Q: The target is Immunity protein 8 from Paenibacillaceae: MEQVGLTYRLETDGAVYKNESVEASVITDIIYGFDSNWEDFIVLEPSLPLEDSIYLQAATEGEGLGGIIVEIRFVYADESFKHYDYKTTDKGEVIRMFLEYWGAQKLPDLSQWNDVTSTFS

The starting binder is a nanobody: EVQLVESGGGLVQPGGSLRLSCAASGFSFSNGLNSWVRQAPGKGLEWIGRITPMGHPGYNPSLKSLVTISRDNSKNTLYLQMNSLRAEDTATYYCATRDMNVGYEDAPEYWGQGTTVTVSS

Predicted complex (target, then binder):
């Protein structure tokens, strides 16, 4: 999938992938490989804000339960920010969110997400 | 001015444990992608692990069973717990933070001066 106008940086446990190394298979393999017995994460950052979003992140929720928390942060011109999270056990939907964010420059639908901005004050 | 100050290094016997601290001023760790990194004498940098703005840790898979990263937001301090230390864990240990409120091309990264751990057999 070709990306015009934006580049991406992907970070995971102990590894950084520069734009030319970010591929759909890399994103898919990282998220599919989340181990419910380990603390894993993936952070995907566009070179410039994507509709004000500065990153999309997913992490495991700890031992044994298969939970994944997905997080998105928006930063606005006045330097204020909003932060949303979404919890799921479905690796497939998380992979689709990341592939659309990276490959289609499309934000996830936040209608079922929680605004957790106040936890950062 | 952002400052990161590591502490807790020193001499430890093989099989021992050590807890390193990194105190920050001028920047809140809850807004950064925060890392512990080490450099053994004569070697390159090796990433140990990261902790996200929301507090989700992730680790270098080769070190996962030996280390734990945590954060105390009330003290704005990162910790690295190391167990079952071996001679090859002798290194200078650094904390670093990258600002996650800006896009990655503009994000400053701040580093501490490091603390030295020596594991003597």
């Amino acid at each position: 999938m070709e990306q015009v106008g934006l580049t991406y940086r992907l970070e995971t446990d102990g590894a950084v992938y520069k734009n030319e190394s970010v591929e759909a298979s890399v994103i898919t393999d990282i998220i599919y490989g989340f181990d419910s017995n380990w603390e894993d994460f993936i952070v995907l950052e566009p070179s410039l804000p994507l509709e004000d979003s500065i990153y999309l992140q997913a992490a495991t929720e700890g031992e044994g339960l298969g939970g994944i928390i997905v997080e998105i942060r928006f930063v606005y011109a006045d330097e204020s920010f909003k932060h949303y999270d979404y919890k799921t056990t479905d690796k497939g939907e998380v992979i689709r969110m990341f592939l659309e964010y990276w490959g289609a420059q499309k934000l996830p639908d936040l209608s079922q997400w929680n605004d957790v901005t106040s936890t950062f004050s | 001015e952002v400052q990161l100050v590591e502490s807790g290094g020193g001499l430890v016997q093989p099989g021992g444990s050590l807890r390193l601290s990194c105190a920050a001023s001028g920047f809140s760790f809850s807004n950064g992608l925060n890392s512990w990194v080490r450099q053994a004498p004569g070697k390159g940098l090796e990433w140990i692990g990261r902790i996200t703005p929301m507090g989700h840790p992730g680790y270098n898979p080769s070190l996962k069973s030996l280390v734990t990263i945590s954060r105390d937001n009330s003290k704005n301090t990162l910790y690295l717990q190391m167990n079952s230390l071996r001679a090859e864990d002798t290194a200078t240990y650094y904390c670093a933070t990258r600002d996650m409120n800006v896009g990655y091309e503009d994000a400053p990264e701040y580093w501490g001066q490091g603390t030295t751990v020596t594991v003597s057999s």

How does it sit on the target?

A: Every structure and binding outcome here is computed, not measured. Numbering is sequential along each chain, with no antibody scheme.

The binder's CDR2 lies against target E39, F41, E71 and F120. In CDR3, R98 forms salt bridges with target E11 and E45, while Y104 rests on target T7 to R9 and E45 to S47. Binder N31 and N101 hydrogen-bond to target R73, and framework K64 pairs with target E39.

Q: Binder Y59, in CDR2, rests against target E39. Does predicted binding get worse or better with Y59->I?

A: Most likely neither, so tyrosine stays. Isoleucine only grazes target D13 and E39, which suggests that the ring's contact contributes little.

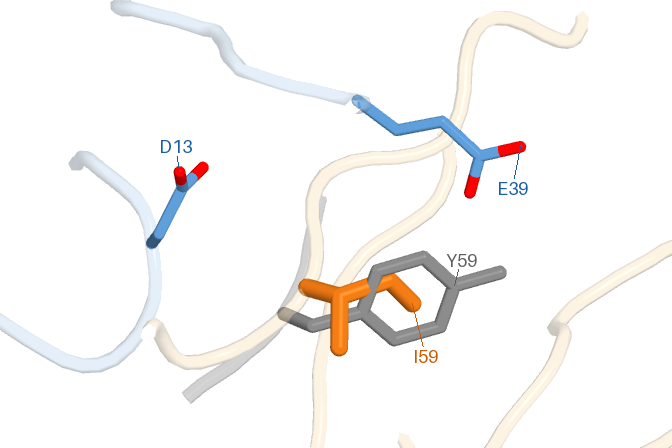
Binder edit Y59->I, with the old side chain gray, the new one orange, and target D13 and E39 blue. The close-ups each come from a single predicted structure, whose polar contacts are dashed; the text goes by what most predictions agree on, which may be fewer bonds.

Q: Binder N101, in CDR3, hydrogen-bonds to target R73 and touches V75. Does N101->L improve binding, or is it a liability?

A: It's predicted to be a severe liability and is dropped. The mutant has no reliable pose to inspect, but leucine's side chain cannot hydrogen-bond, so losing the link to R73 is a plausible cause.

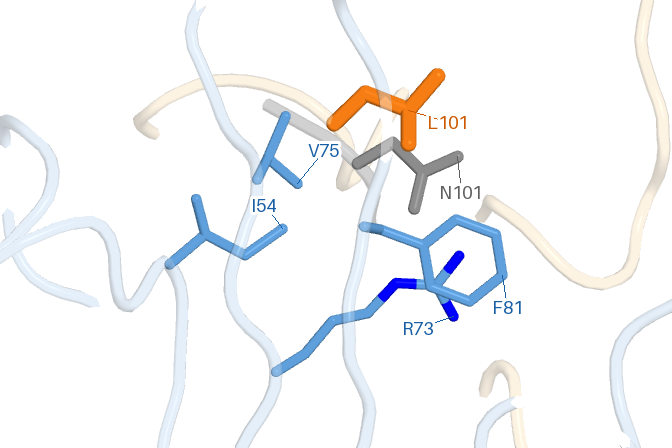
Binder edit N101->L with target I54, R73, V75 and F81.

Q: Binder R98, in CDR3, pairs with target E11 and E45, though it sits near the target's positive R9. Does R98->I disrupt association?

A: Yes, predicted association is badly disrupted, so arginine stays. The binder cannot be placed with confidence. Removing the charge probably costs more in attraction to the glutamates than it saves in repulsion from R9.

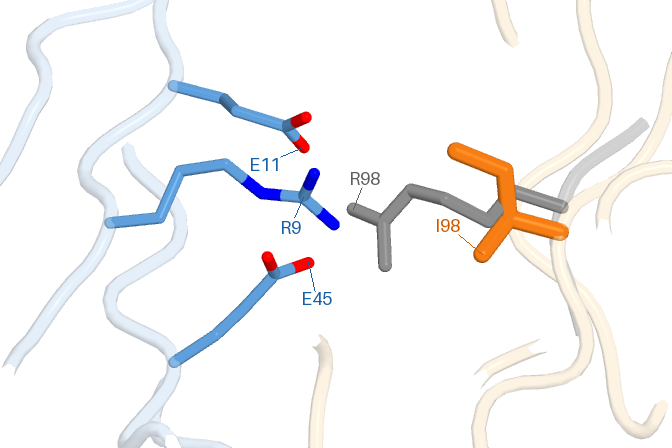
Binder edit R98->I with target R9, E11 and E45.

Q: Binder T52, in CDR2, lies against target F41 and Q57. Is binding worse or better with T52->H?

A: Worse, by prediction, so threonine remains. Histidine keeps F41 but trades Q57 for target V43. The ring may fit this spot less well than a compact side chain.

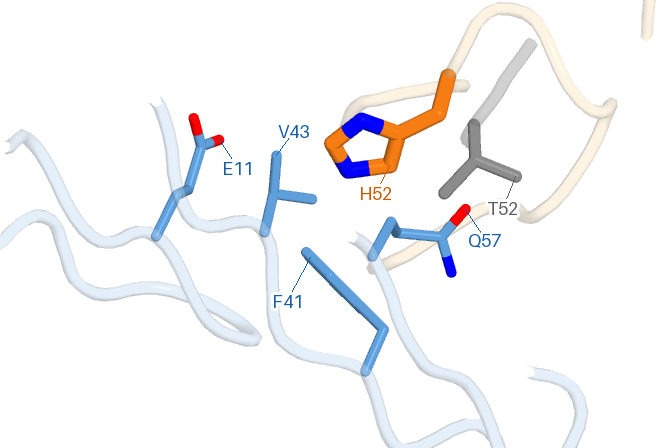
Binder edit T52->H with target E11, F41, V43 and Q57.

Q: R98->N puts a neutral, polar side chain where the binder meets target E11 and E45. Is that an improvement or a liability?

A: A large predicted liability, and it is set aside. No dependable pose emerges. Since asparagine and isoleucine both fare poorly, the site seems to need arginine's charge, its reach, or both.

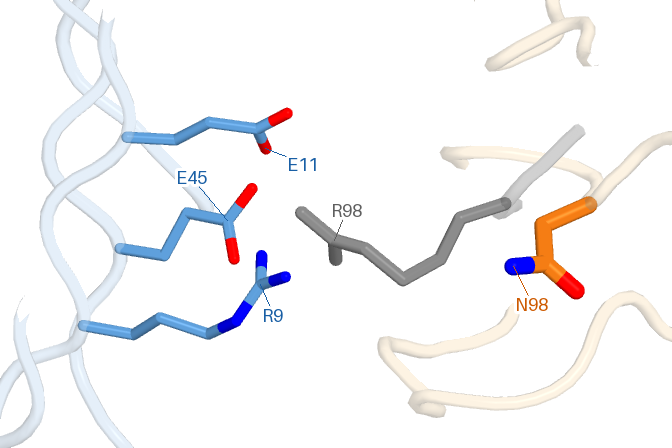
Binder edit R98->N with target R9, E11 and E45.

Q: Binder S30, in CDR1, only brushes target R73 and F120. Does S30->I disrupt association?

A: No, predicted association is promoted, and this mutant becomes the best design so far. I30 settles against F120, as does binder P53, although binder T52 loses contact with target F41. A larger nonpolar side chain probably covers the F120 ring better than serine can.

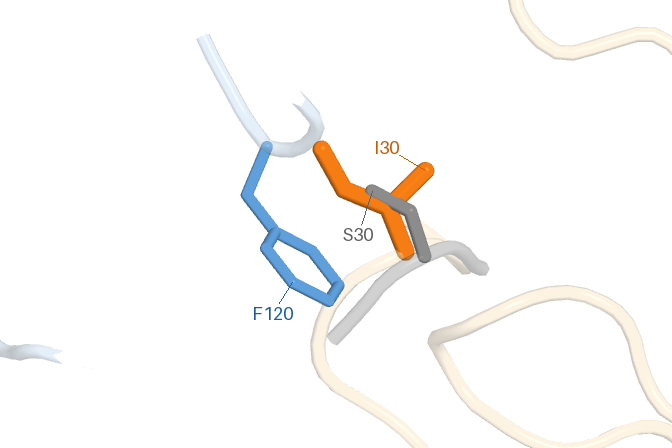
Binder edit S30->I with target F120.

Q: With I30 in place, binder F29 in CDR1 has no lasting target contact. Does F29->L make predicted binding worse or better?

A: Most likely neither, and the edit is not kept. Leucine makes no steady contact either. Binder R50 gains a salt bridge to target D13 and binder T52 regains target F41, while binder P57 loses target E39, with no evident net effect.

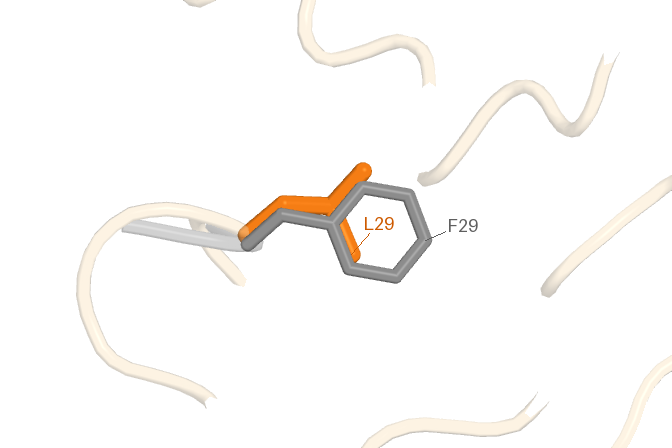
Binder edit F29->L, with no target residue close enough to draw.

Q: Binder L33, also in CDR1, lightly touches target E11. Does L33->F improve binding, or is it a liability?

A: It's a predicted liability, so leucine stays. Phenylalanine presses on target E11 and V43, and binder I30 gains a backbone hydrogen bond to target R73. However, binder N101 loses its bond to R73, and binder P53 leaves target F120. The bulkier ring may shift neighboring loops away from useful contacts.

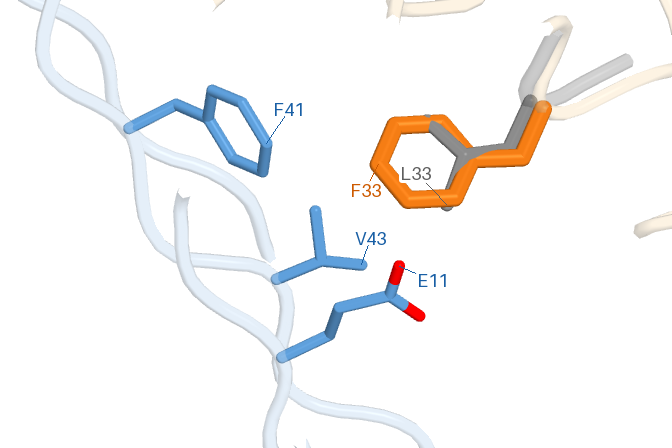
Binder edit L33->F with target E11, F41 and V43.

Q: In the best design so far, binder Y59 only skims target D13 and E39. Does Y59->V disrupt association?

A: No, predicted association is essentially unaffected, and tyrosine is retained. Valine skims the same residues, and binder K64 gains a salt bridge to D13. As with isoleucine, little seems to depend on this side chain.

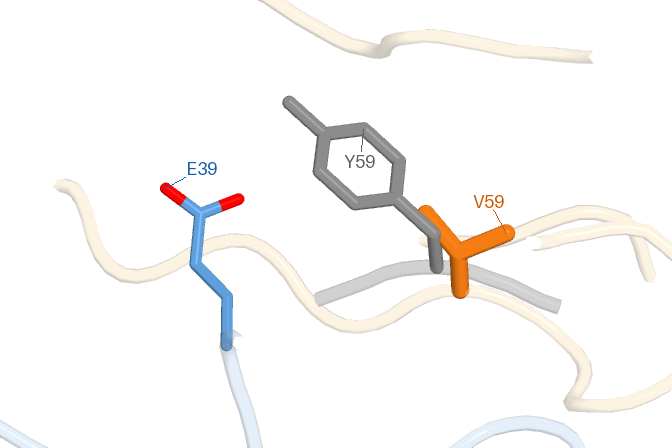
Binder edit Y59->V with target E39.

Q: Binder N101 still hydrogen-bonds to target R73. Does binding get worse or better with N101->W?

A: Far worse in the prediction, so the edit is dropped. The pose is too uncertain to read. Tryptophan is bulky, but it also shares leucine's lack of a side-chain oxygen to accept a bond from R73, which may explain both results.

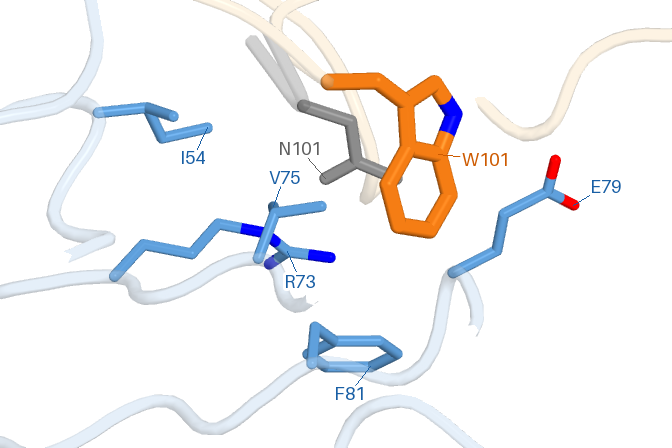
Binder edit N101->W with target I54, R73, V75, E79 and F81.

Q: Binder G58, in CDR2, scarcely reaches target E39 and F41. Is G58->H an improvement or a liability?

A: It's a liability for modelled binding, and glycine stays. Histidine contacts target E39, F41 and A59, and binder I30 gains a backbone bond to target R73. Yet binder H56, P57 and K64 lose their packing against target A59, E39 and W38, respectively. The added side chain probably crowds its neighbors.

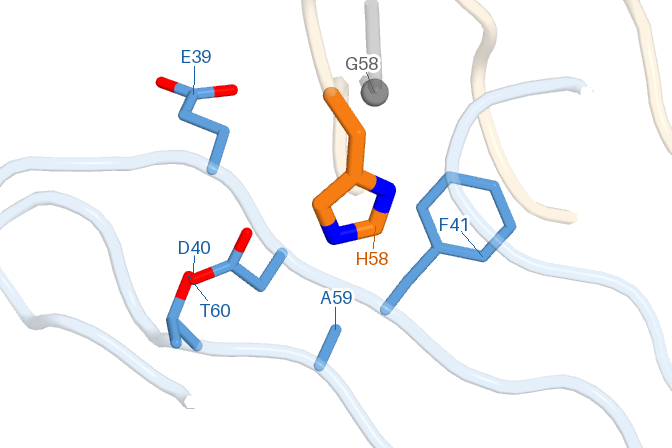
Binder edit G58->H with target E39, D40, F41, A59 and T60.

Q: Binder P57, in CDR2, sits against target E39. Does P57->T disrupt association?

A: No, predicted association is strongly promoted, and T57 joins I30 in the best design so far. Threonine itself hardly touches E39. Binder R50, however, gains a hydrogen bond to that residue's backbone and a salt bridge to target D13. Binder L33 meets target F41, while binder T52 loses target Q57. Removing proline's backbone constraint may let the loop seat itself better.

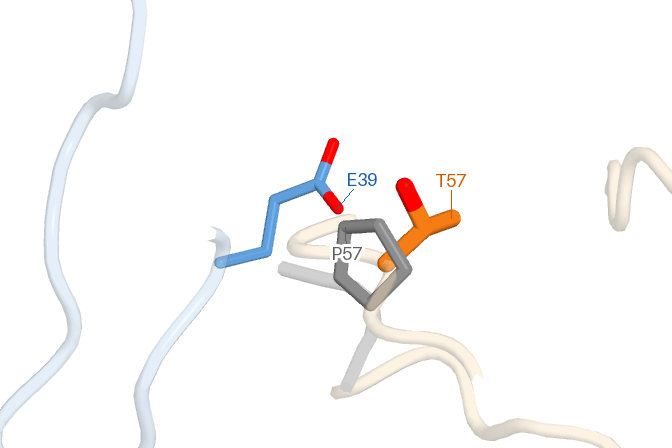
Binder edit P57->T with target E39.

Q: Binder G103, in CDR3, has no steady target contact. Is binding worse or better with G103->T?

A: Better, by prediction, making this mutant the best design so far. Threonine nestles against target L48, P49 and I54. Its methyl group probably suits this nonpolar patch, which glycine has no side chain to reach.

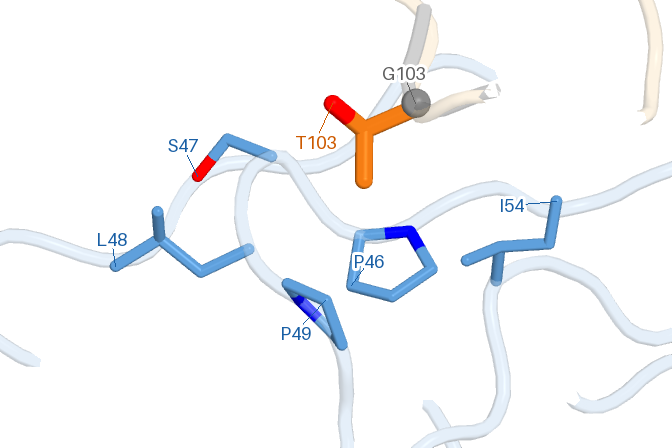
Binder edit G103->T with target P46, S47, L48, P49 and I54.

Q: With I30, T57 and T103 in the binder, its F29 still lacks a stable target contact. Does F29->L improve binding here, or is it a liability?

A: Neither; it's predicted to be neutral, so phenylalanine remains. Leucine again finds no lasting partner, consistent with a position outside the interface.

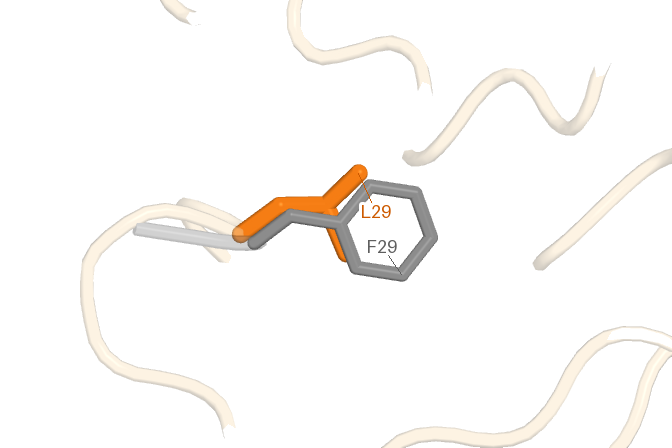
Binder edit F29->L, with no target residue near enough to show.

Q: In that same design, binder N101 keeps its hydrogen bond to target R73. Does N101->L disrupt association in this setting?

A: Yes, predicted association is severely disrupted, and asparagine stays. Leucine touches target F81, but the bond to R73 is gone. Binder L33 and T52 also lose target F41, and binder R50 loses the backbone of target E39. Asparagine may therefore help position the wider interface.

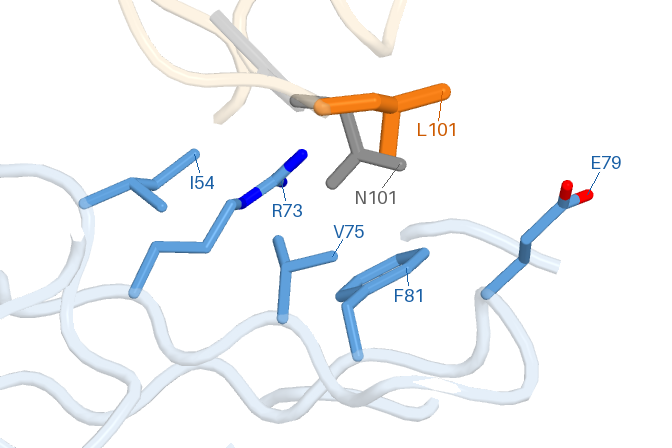
Binder edit N101->L with target I54, R73, V75, E79 and F81.

Q: Which design ranks highest overall?

A: The one combining S30->I, P57->T and G103->T, which has a confidently modelled interface and ranks far above the start in predicted binding: EVQLVESGGGLVQPGGSLRLSCAASGFSFINGLNSWVRQAPGKGLEWIGRITPMGHTGYNPSLKSLVTISRDNSKNTLYLQMNSLRAEDTATYYCATRDMNVTYEDAPEYWGQGTTVTVSS

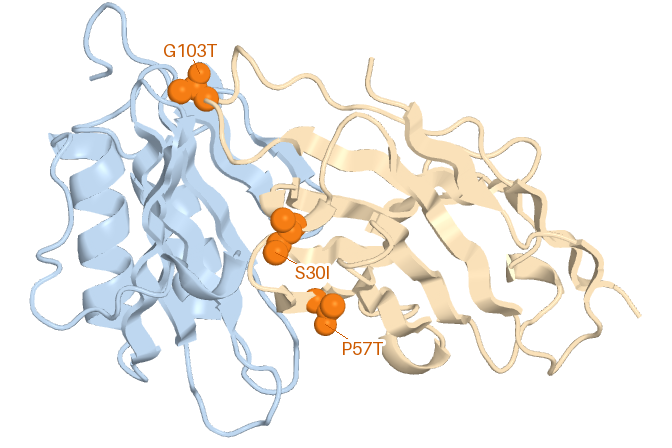
The whole complex, with the target pale blue, the binder pale orange, and side chains that differ from the start as orange spheres.

Q: What does this target want from a binder?

A: The predictions favor keeping CDR3's polar anchors: arginine at 98 for target E11 and E45, and asparagine at 101 for target R73. They also favor modest nonpolar coverage, with binder I30 on target F120 and binder T103 on target L48, P49 and I54. At binder position 57 they prefer threonine to proline, apparently for its effect on nearby contacts. Binder R50, M54, K64 and Y104 also carry the modelled interface, though no mutant tests them.

The replacements tried at binder positions 29 and 59 matter little. The predictions disfavor giving up the anchors or adding bulky rings at binder positions 33, 52 and 58, where new contacts come at the expense of existing ones.